# Antibody Fv variants against Clostridium ribose 5-phosphate isomerase

Target, ribose 5-phosphate isomerase from Clostridium: MFIKNDYEKIIEAICAIKGIREEELVKILEDKNCRYLMFFLMKKYNCLDVNRLNEDFYIKNKRIVTYGIKKAEEKLLINRDFRAMYFKTQKIIEQMK

Starting Fv, numbered sequentially along each chain: VH: DVQLQESGPSLVKPSQTLSLTCSVTGDSISSNRWSWIRKFPGNRLEYMGYVGYDGSAYYNPSLKSRISITRDTSKNQYYLDLNSVTTEDTATYYCANFRLSYWGQGTLVTVSA VL: DIVLTQSPATLSVTPGNSVSLSCRASQSVNFILHWYQQKSHESPRLLIKAASDLQSGIPSRFSGSGSGTDFTLSINSVETEDFGMYFCQQPYSGPSTFGGGTKLEIK

All structures and outcomes here are computed predictions, not experimental measurements.

## 1. Heavy-chain S30T/Y53I

The S30T/Y53I variant's predicted affinity falls below that of the starting design, which remains the running best. In CDR-H2, Tyr53 lies against target Tyr7, Glu8 and Arg52, whereas isoleucine reaches only Glu8. In CDR-H1, Thr30 trades a marginal contact with target Arg52 for packing against Phe2. Losing the broad ring may be the cost, though neither mutation is tested alone.

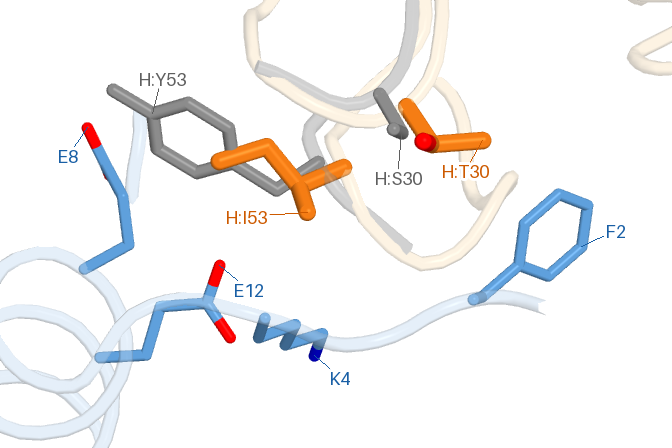
Heavy-chain S30T/Y53I near target Phe2, Lys4, Glu8 and Glu12, with the old binder laid onto the new pose, old side chains gray, new ones orange and target residues blue. Here and below, any dashes link polar atoms that lie close in one sampled model; some don't hold up in repeat predictions, and the text doesn't count them.

## 2. Heavy-chain Y53F/F98K and light-chain Y92L

This combination is predicted to hurt binding severely and is dropped. It yields no reliable pose, so only the original contacts can be described. Besides altering heavy-chain Tyr53, it puts a charge at Phe98 in CDR-H3, which grazes target Glu55 and Asp56. It also removes light-chain Tyr92 in CDR-L3, which rests against target Lys27 and Glu30 and hydrogen-bonds to the latter.

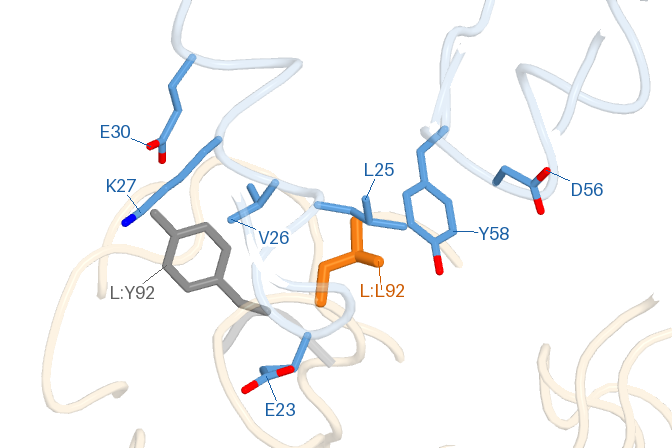
Light-chain Y92L with target Glu23, Leu25, Val26, Lys27, Glu30, Asp56 and Tyr58.

## 3. Heavy-chain Y53R/D54N and light-chain N30S

Under these mutations, the modelled interaction is about as strong as before, and the running best stands. Heavy-chain Arg53 forms salt bridges with target Glu8 and Asp56 but sits near the like-charged Arg52. Neighboring Asn54 gives up the salt bridge to target Lys4 while replacing an unfavorable approach to Glu12 with a hydrogen bond. Light-chain Ser30 loses a faint contact with target Glu30. The gains and losses plausibly cancel.

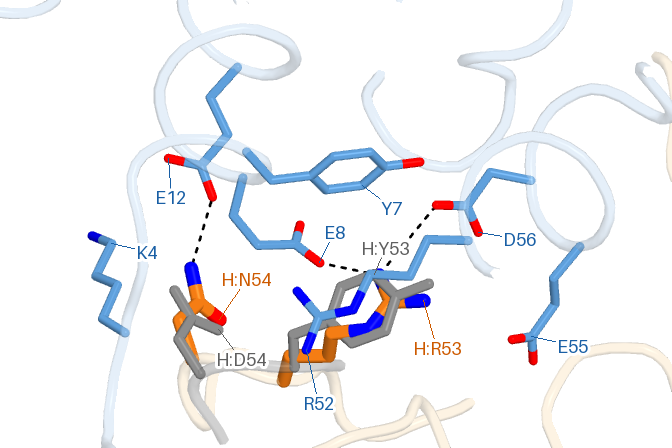
Heavy-chain Y53R/D54N among target Lys4, Tyr7, Glu8, Glu12, Arg52, Glu55 and Asp56.

## 4. Heavy-chain S30K and light-chain P91S

With S30K and P91S, the binder is predicted to bind more tightly, and this variant becomes the running best. Heavy-chain Lys30, like the serine, only brushes target Arg52. In CDR-L3, Pro91 skims target Val26 and Tyr58, whereas serine, with its hydroxyl, hydrogen-bonds to Tyr58.

Elsewhere, heavy-chain Asn32 and Tyr53 gain packing against target Glu55 and Asp56, respectively, and light-chain Ser93 switches its hydrogen bond from target Lys27 to Glu24. The Tyr58 bond is a plausible contributor, but the mutations are not separated.

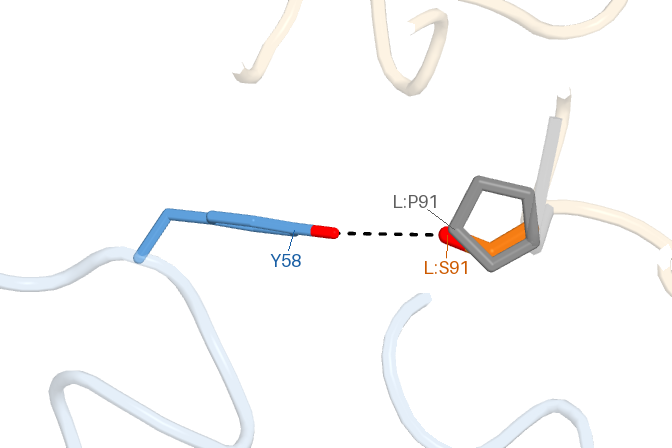
Light-chain P91S beside target Tyr58.

## 5. Heavy-chain R99E and light-chain Y92F

This variant's computed affinity sinks below the running best, and it is set aside. Arg99 in CDR-H3 hydrogen-bonds to the target backbone at Glu55 and Asp56, and to Tyr58. Glutamate loses these bonds and brings a negative charge close to Glu55. Light-chain Phe92 still lies against target Lys27 and Glu30 but has no hydroxyl to bond with Glu30. Either loss could matter.

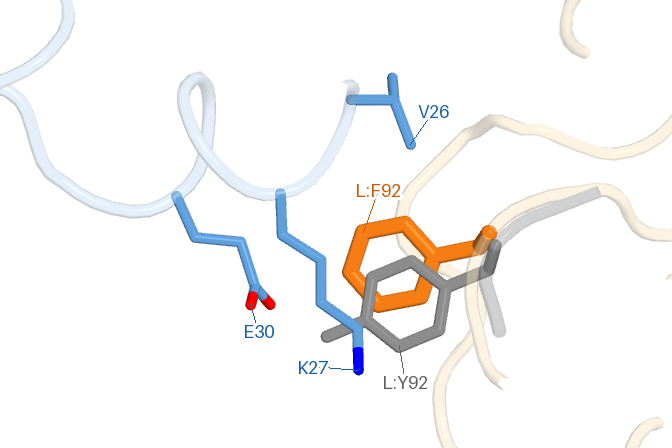
Light-chain Y92F with target Val26, Lys27 and Glu30.

## 6. Heavy-chain R33K/D54N and light-chain Y92T

These mutations appear to hurt predicted binding badly and are not kept. Arg33 in CDR-H1 forms salt bridges with target Glu8 and Asp56, while lysine holds only Asp56. Heavy-chain Asn54 exchanges its contacts with target Lys4 for hydrogen bonds to Glu8 and the Ile3 backbone. Light-chain Thr92 retains only glancing contacts. Because D54N also occurs in the neutral variant 3, the other mutations are likelier causes.

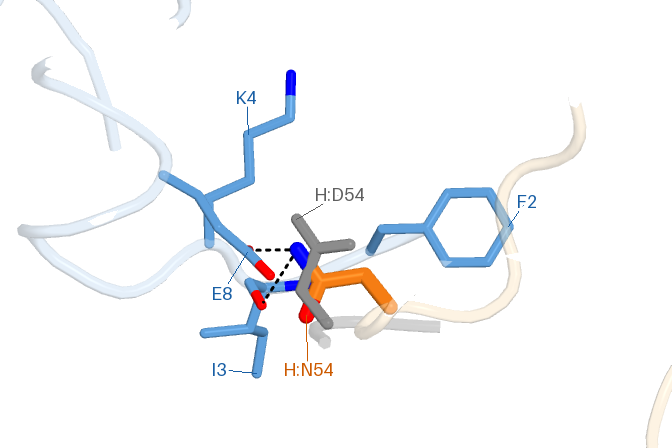
Heavy-chain D54N near target Phe2, Ile3, Lys4 and Glu8.

## 7. Heavy-chain Y50F/Y53V

Y50F/Y53V leaves the computed interaction strength about the same, so the running best is unchanged. Val53 touches only target Glu8, giving up the tyrosine's wider packing and its hydrogen bond to Asp56. Phe50, also in CDR-H2, turns a slight contact with target Glu23 into firmer packing. The pose shifts, and heavy-chain Arg33 loses its salt bridge to target Asp56 but gains one to Glu22. This rearrangement may offset the missing ring.

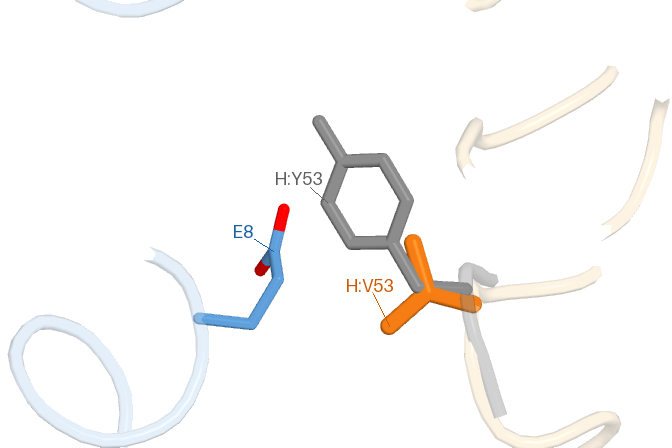
Heavy-chain Y53V beside target Glu8, with the old binder laid onto the new pose.

## 8. Heavy-chain R99G

With R99G, the binder is expected to hold the target less tightly, and the mutation is discarded. Glycine hydrogen-bonds to target Glu55 through its own backbone, but the arginine's contacts with Asp56 and Tyr58 disappear. Heavy-chain Arg33 also loses its salt bridge to target Glu8. This single mutation suggests that the long, hydrogen-donating side chain matters in its own right.

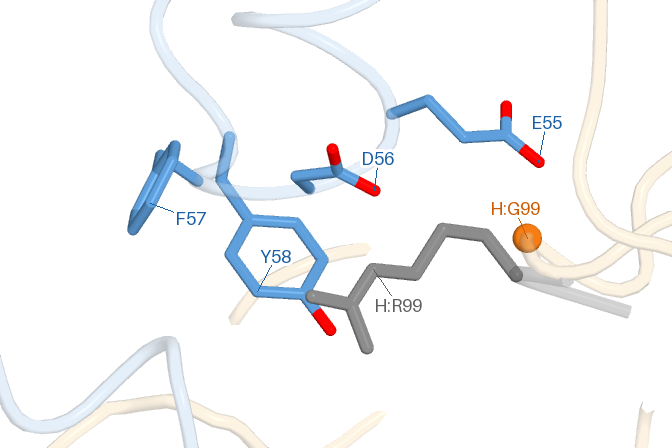
Heavy-chain R99G with target Glu55, Asp56, Phe57 and Tyr58.

## 9. Heavy-chain Y53L

The Y53L variant's predicted affinity drops below the running best, so tyrosine stays. Leucine only grazes target Glu8 and Arg52, losing the contact with Tyr7 and the hydrogen bond to Asp56. A purely aliphatic side chain seems a poor match for this charged patch unless other changes compensate, as they may in variant 7.

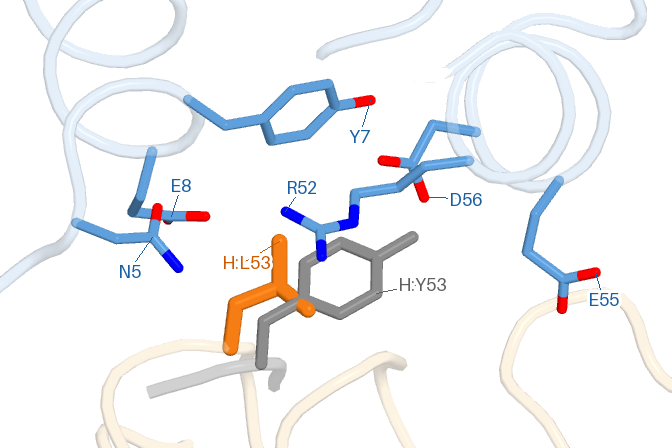
Heavy-chain Y53L among target Asn5, Tyr7, Glu8, Arg52, Glu55 and Asp56.

## 10. Heavy-chain N32P and light-chain S93K

This pair is predicted to hurt binding greatly and is rejected. Asn32 in CDR-H1 hydrogen-bonds to target Glu55, whereas proline cannot donate a hydrogen bond and lies against Glu8 instead. Light-chain Lys93 loses the serine's hydrogen bond to target Glu24, despite its complementary charge. The pose shifts, separating heavy-chain Arg33 from target Asp56 and heavy-chain Tyr53 from target Tyr7 and Arg52. New contacts with target Phe2, Glu22 and Glu23 apparently do not compensate.

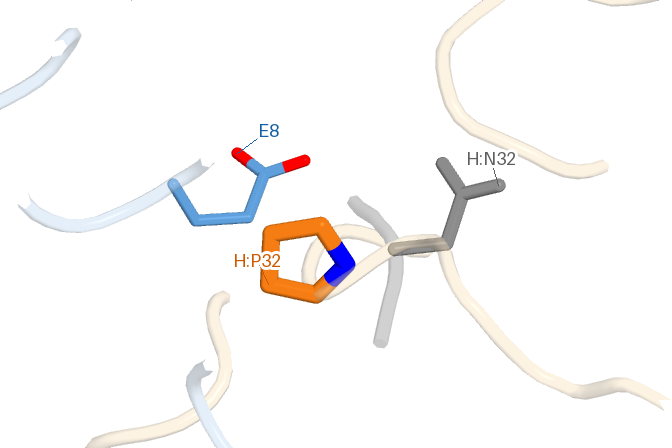
Heavy-chain N32P beside target Glu8, with the old binder laid onto the new pose.

## 11. Heavy-chain F98W

F98W reinforces the modelled interaction and is carried into the running best. Phenylalanine rests against target Glu55, while tryptophan contacts Leu25 and Asp56. The larger ring probably helps by reaching a hydrophobic residue on an otherwise highly charged surface. Heavy-chain Tyr53 also gains a hydrogen bond to target Arg52, although heavy-chain Arg33 loses its salt bridge to target Glu8.

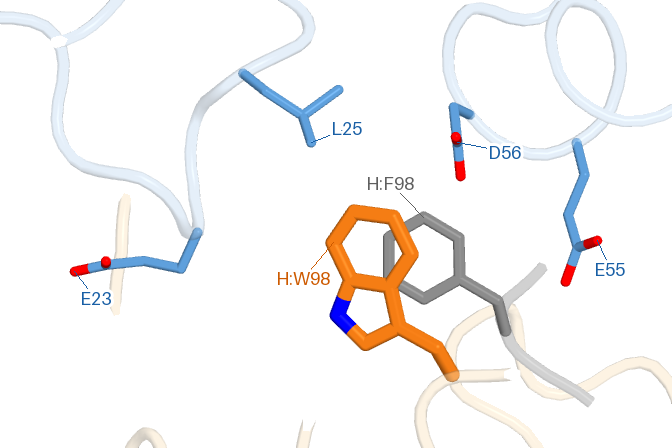
Heavy-chain F98W with target Glu23, Leu25, Glu55 and Asp56.

## 12. Heavy-chain R99K and light-chain A50D

With these mutations, the binder is predicted to bind far more weakly, and neither is kept. No dependable pose emerges, so new contacts cannot explain the result. Lysine preserves the charge of heavy-chain Arg99 but lacks its branched hydrogen-bonding head. Aspartate introduces a charge in CDR-L2, where Ala50 sits against target Tyr58. Either could disturb that site.

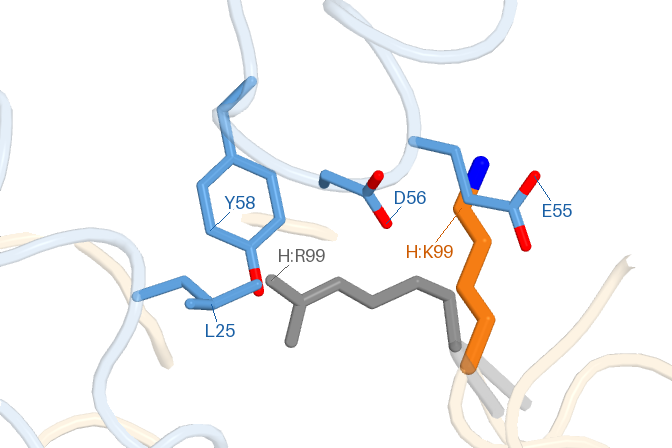
Heavy-chain R99K with target Leu25, Glu55, Asp56 and Tyr58.

## 13. Heavy-chain R99M and light-chain Y92N

This variant's computed affinity falls far below the running best, which is retained. Heavy-chain Met99 keeps the packing against target Glu55 and Tyr58 but makes none of the arginine's hydrogen bonds. Light-chain Asn92 only skims target Glu24, Val26, Lys27 and Glu30. Weakening both anchors together probably explains the large drop.

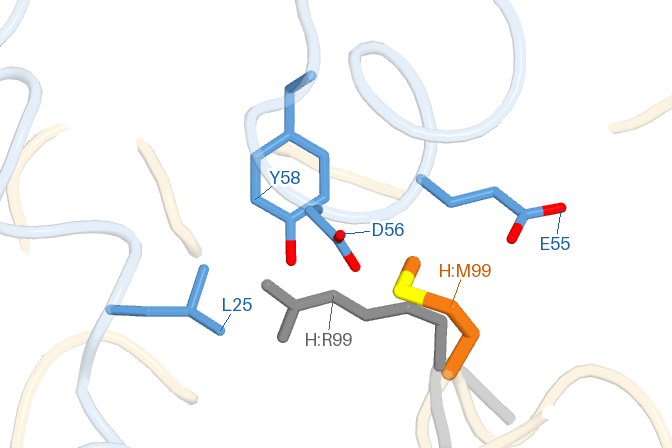
Heavy-chain R99M with target Leu25, Glu55, Asp56 and Tyr58.

## 14. Heavy-chain Y58Q and light-chain S93T/G94A

These mutations are predicted to help binding, and the variant becomes the running best. In CDR-L3, Ala94 keeps the glycine's backbone hydrogen bond to target Glu24 and adds packing against Glu23 and Glu24. Heavy-chain Gln58 contacts target Glu23 as the tyrosine does, and light-chain Thr93 remains peripheral. The added alanine methyl offers the simplest explanation, though it is not tested alone.

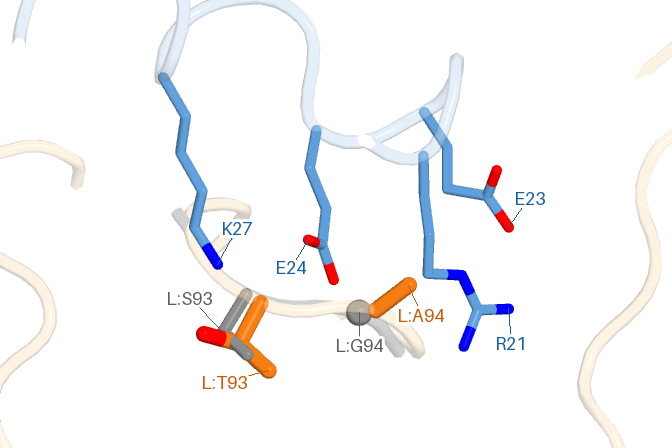
Light-chain S93T/G94A near target Arg21, Glu23, Glu24 and Lys27.

## 15. Light-chain Y92E

Y92E undermines the predicted interaction and is not adopted. Glutamate still lies against target Lys27 but replaces the hydrogen bond to Glu30 with a close approach of like charges. Repulsion and the loss of the ring probably both contribute.

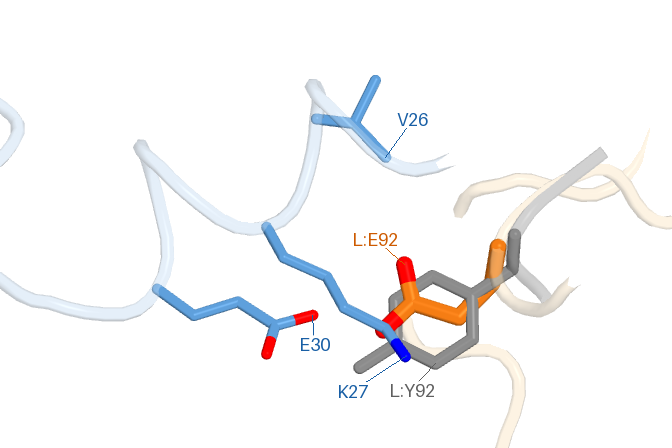
Light-chain Y92E with target Val26, Lys27 and Glu30.

## Final design and target preferences

The best design overall is variant 14, carrying heavy-chain S30K/Y58Q/F98W and light-chain P91S/S93T/G94A. It is predicted to bind far better than the starting design, with a confidently modelled interface.

Final sequence: VH: DVQLQESGPSLVKPSQTLSLTCSVTGDSIKSNRWSWIRKFPGNRLEYMGYVGYDGSAQYNPSLKSRISITRDTSKNQYYLDLNSVTTEDTATYYCANWRLSYWGQGTLVTVSA VL: DIVLTQSPATLSVTPGNSVSLSCRASQSVNFILHWYQQKSHESPRLLIKAASDLQSGIPSRFSGSGSGTDFTLSINSVETEDFGMYFCQQSYTAPSTFGGGTKLEIK

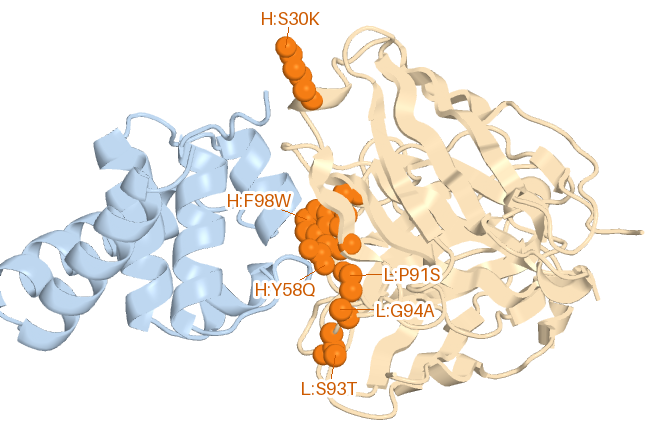
The whole final complex, with the target pale blue, the binder pale orange and side chains that differ from the start as orange spheres.

The predictions favor arginine at heavy-chain 99, bonding to target Tyr58 and the Glu55 and Asp56 backbone, beside tryptophan at heavy-chain 98, reaching target Leu25. They favor tyrosine at light-chain 92 for target Lys27 and Glu30. Every variant replacing Arg99 or Tyr92 fares worse, with single mutations confirming each position. Tyrosine also suits heavy-chain 53, against target Glu8 and Arg52, although arginine and valine are tolerated in particular combinations.

Supporting contacts come from heavy-chain Asn32, Arg33 and Asp54, which pair with target Glu55, Asp56 and Lys4, respectively. Light-chain Ile32, His34 and Ala50 surround target Tyr58, and the small light-chain Ala94 fits against target Glu23 and Glu24.

The predictions argue against acidic side chains facing target Glu30 or Glu55, and against trading the hydrogen-bonding anchors for small or purely hydrophobic residues. On this charged surface, they favor side chains that both pack and donate hydrogen bonds.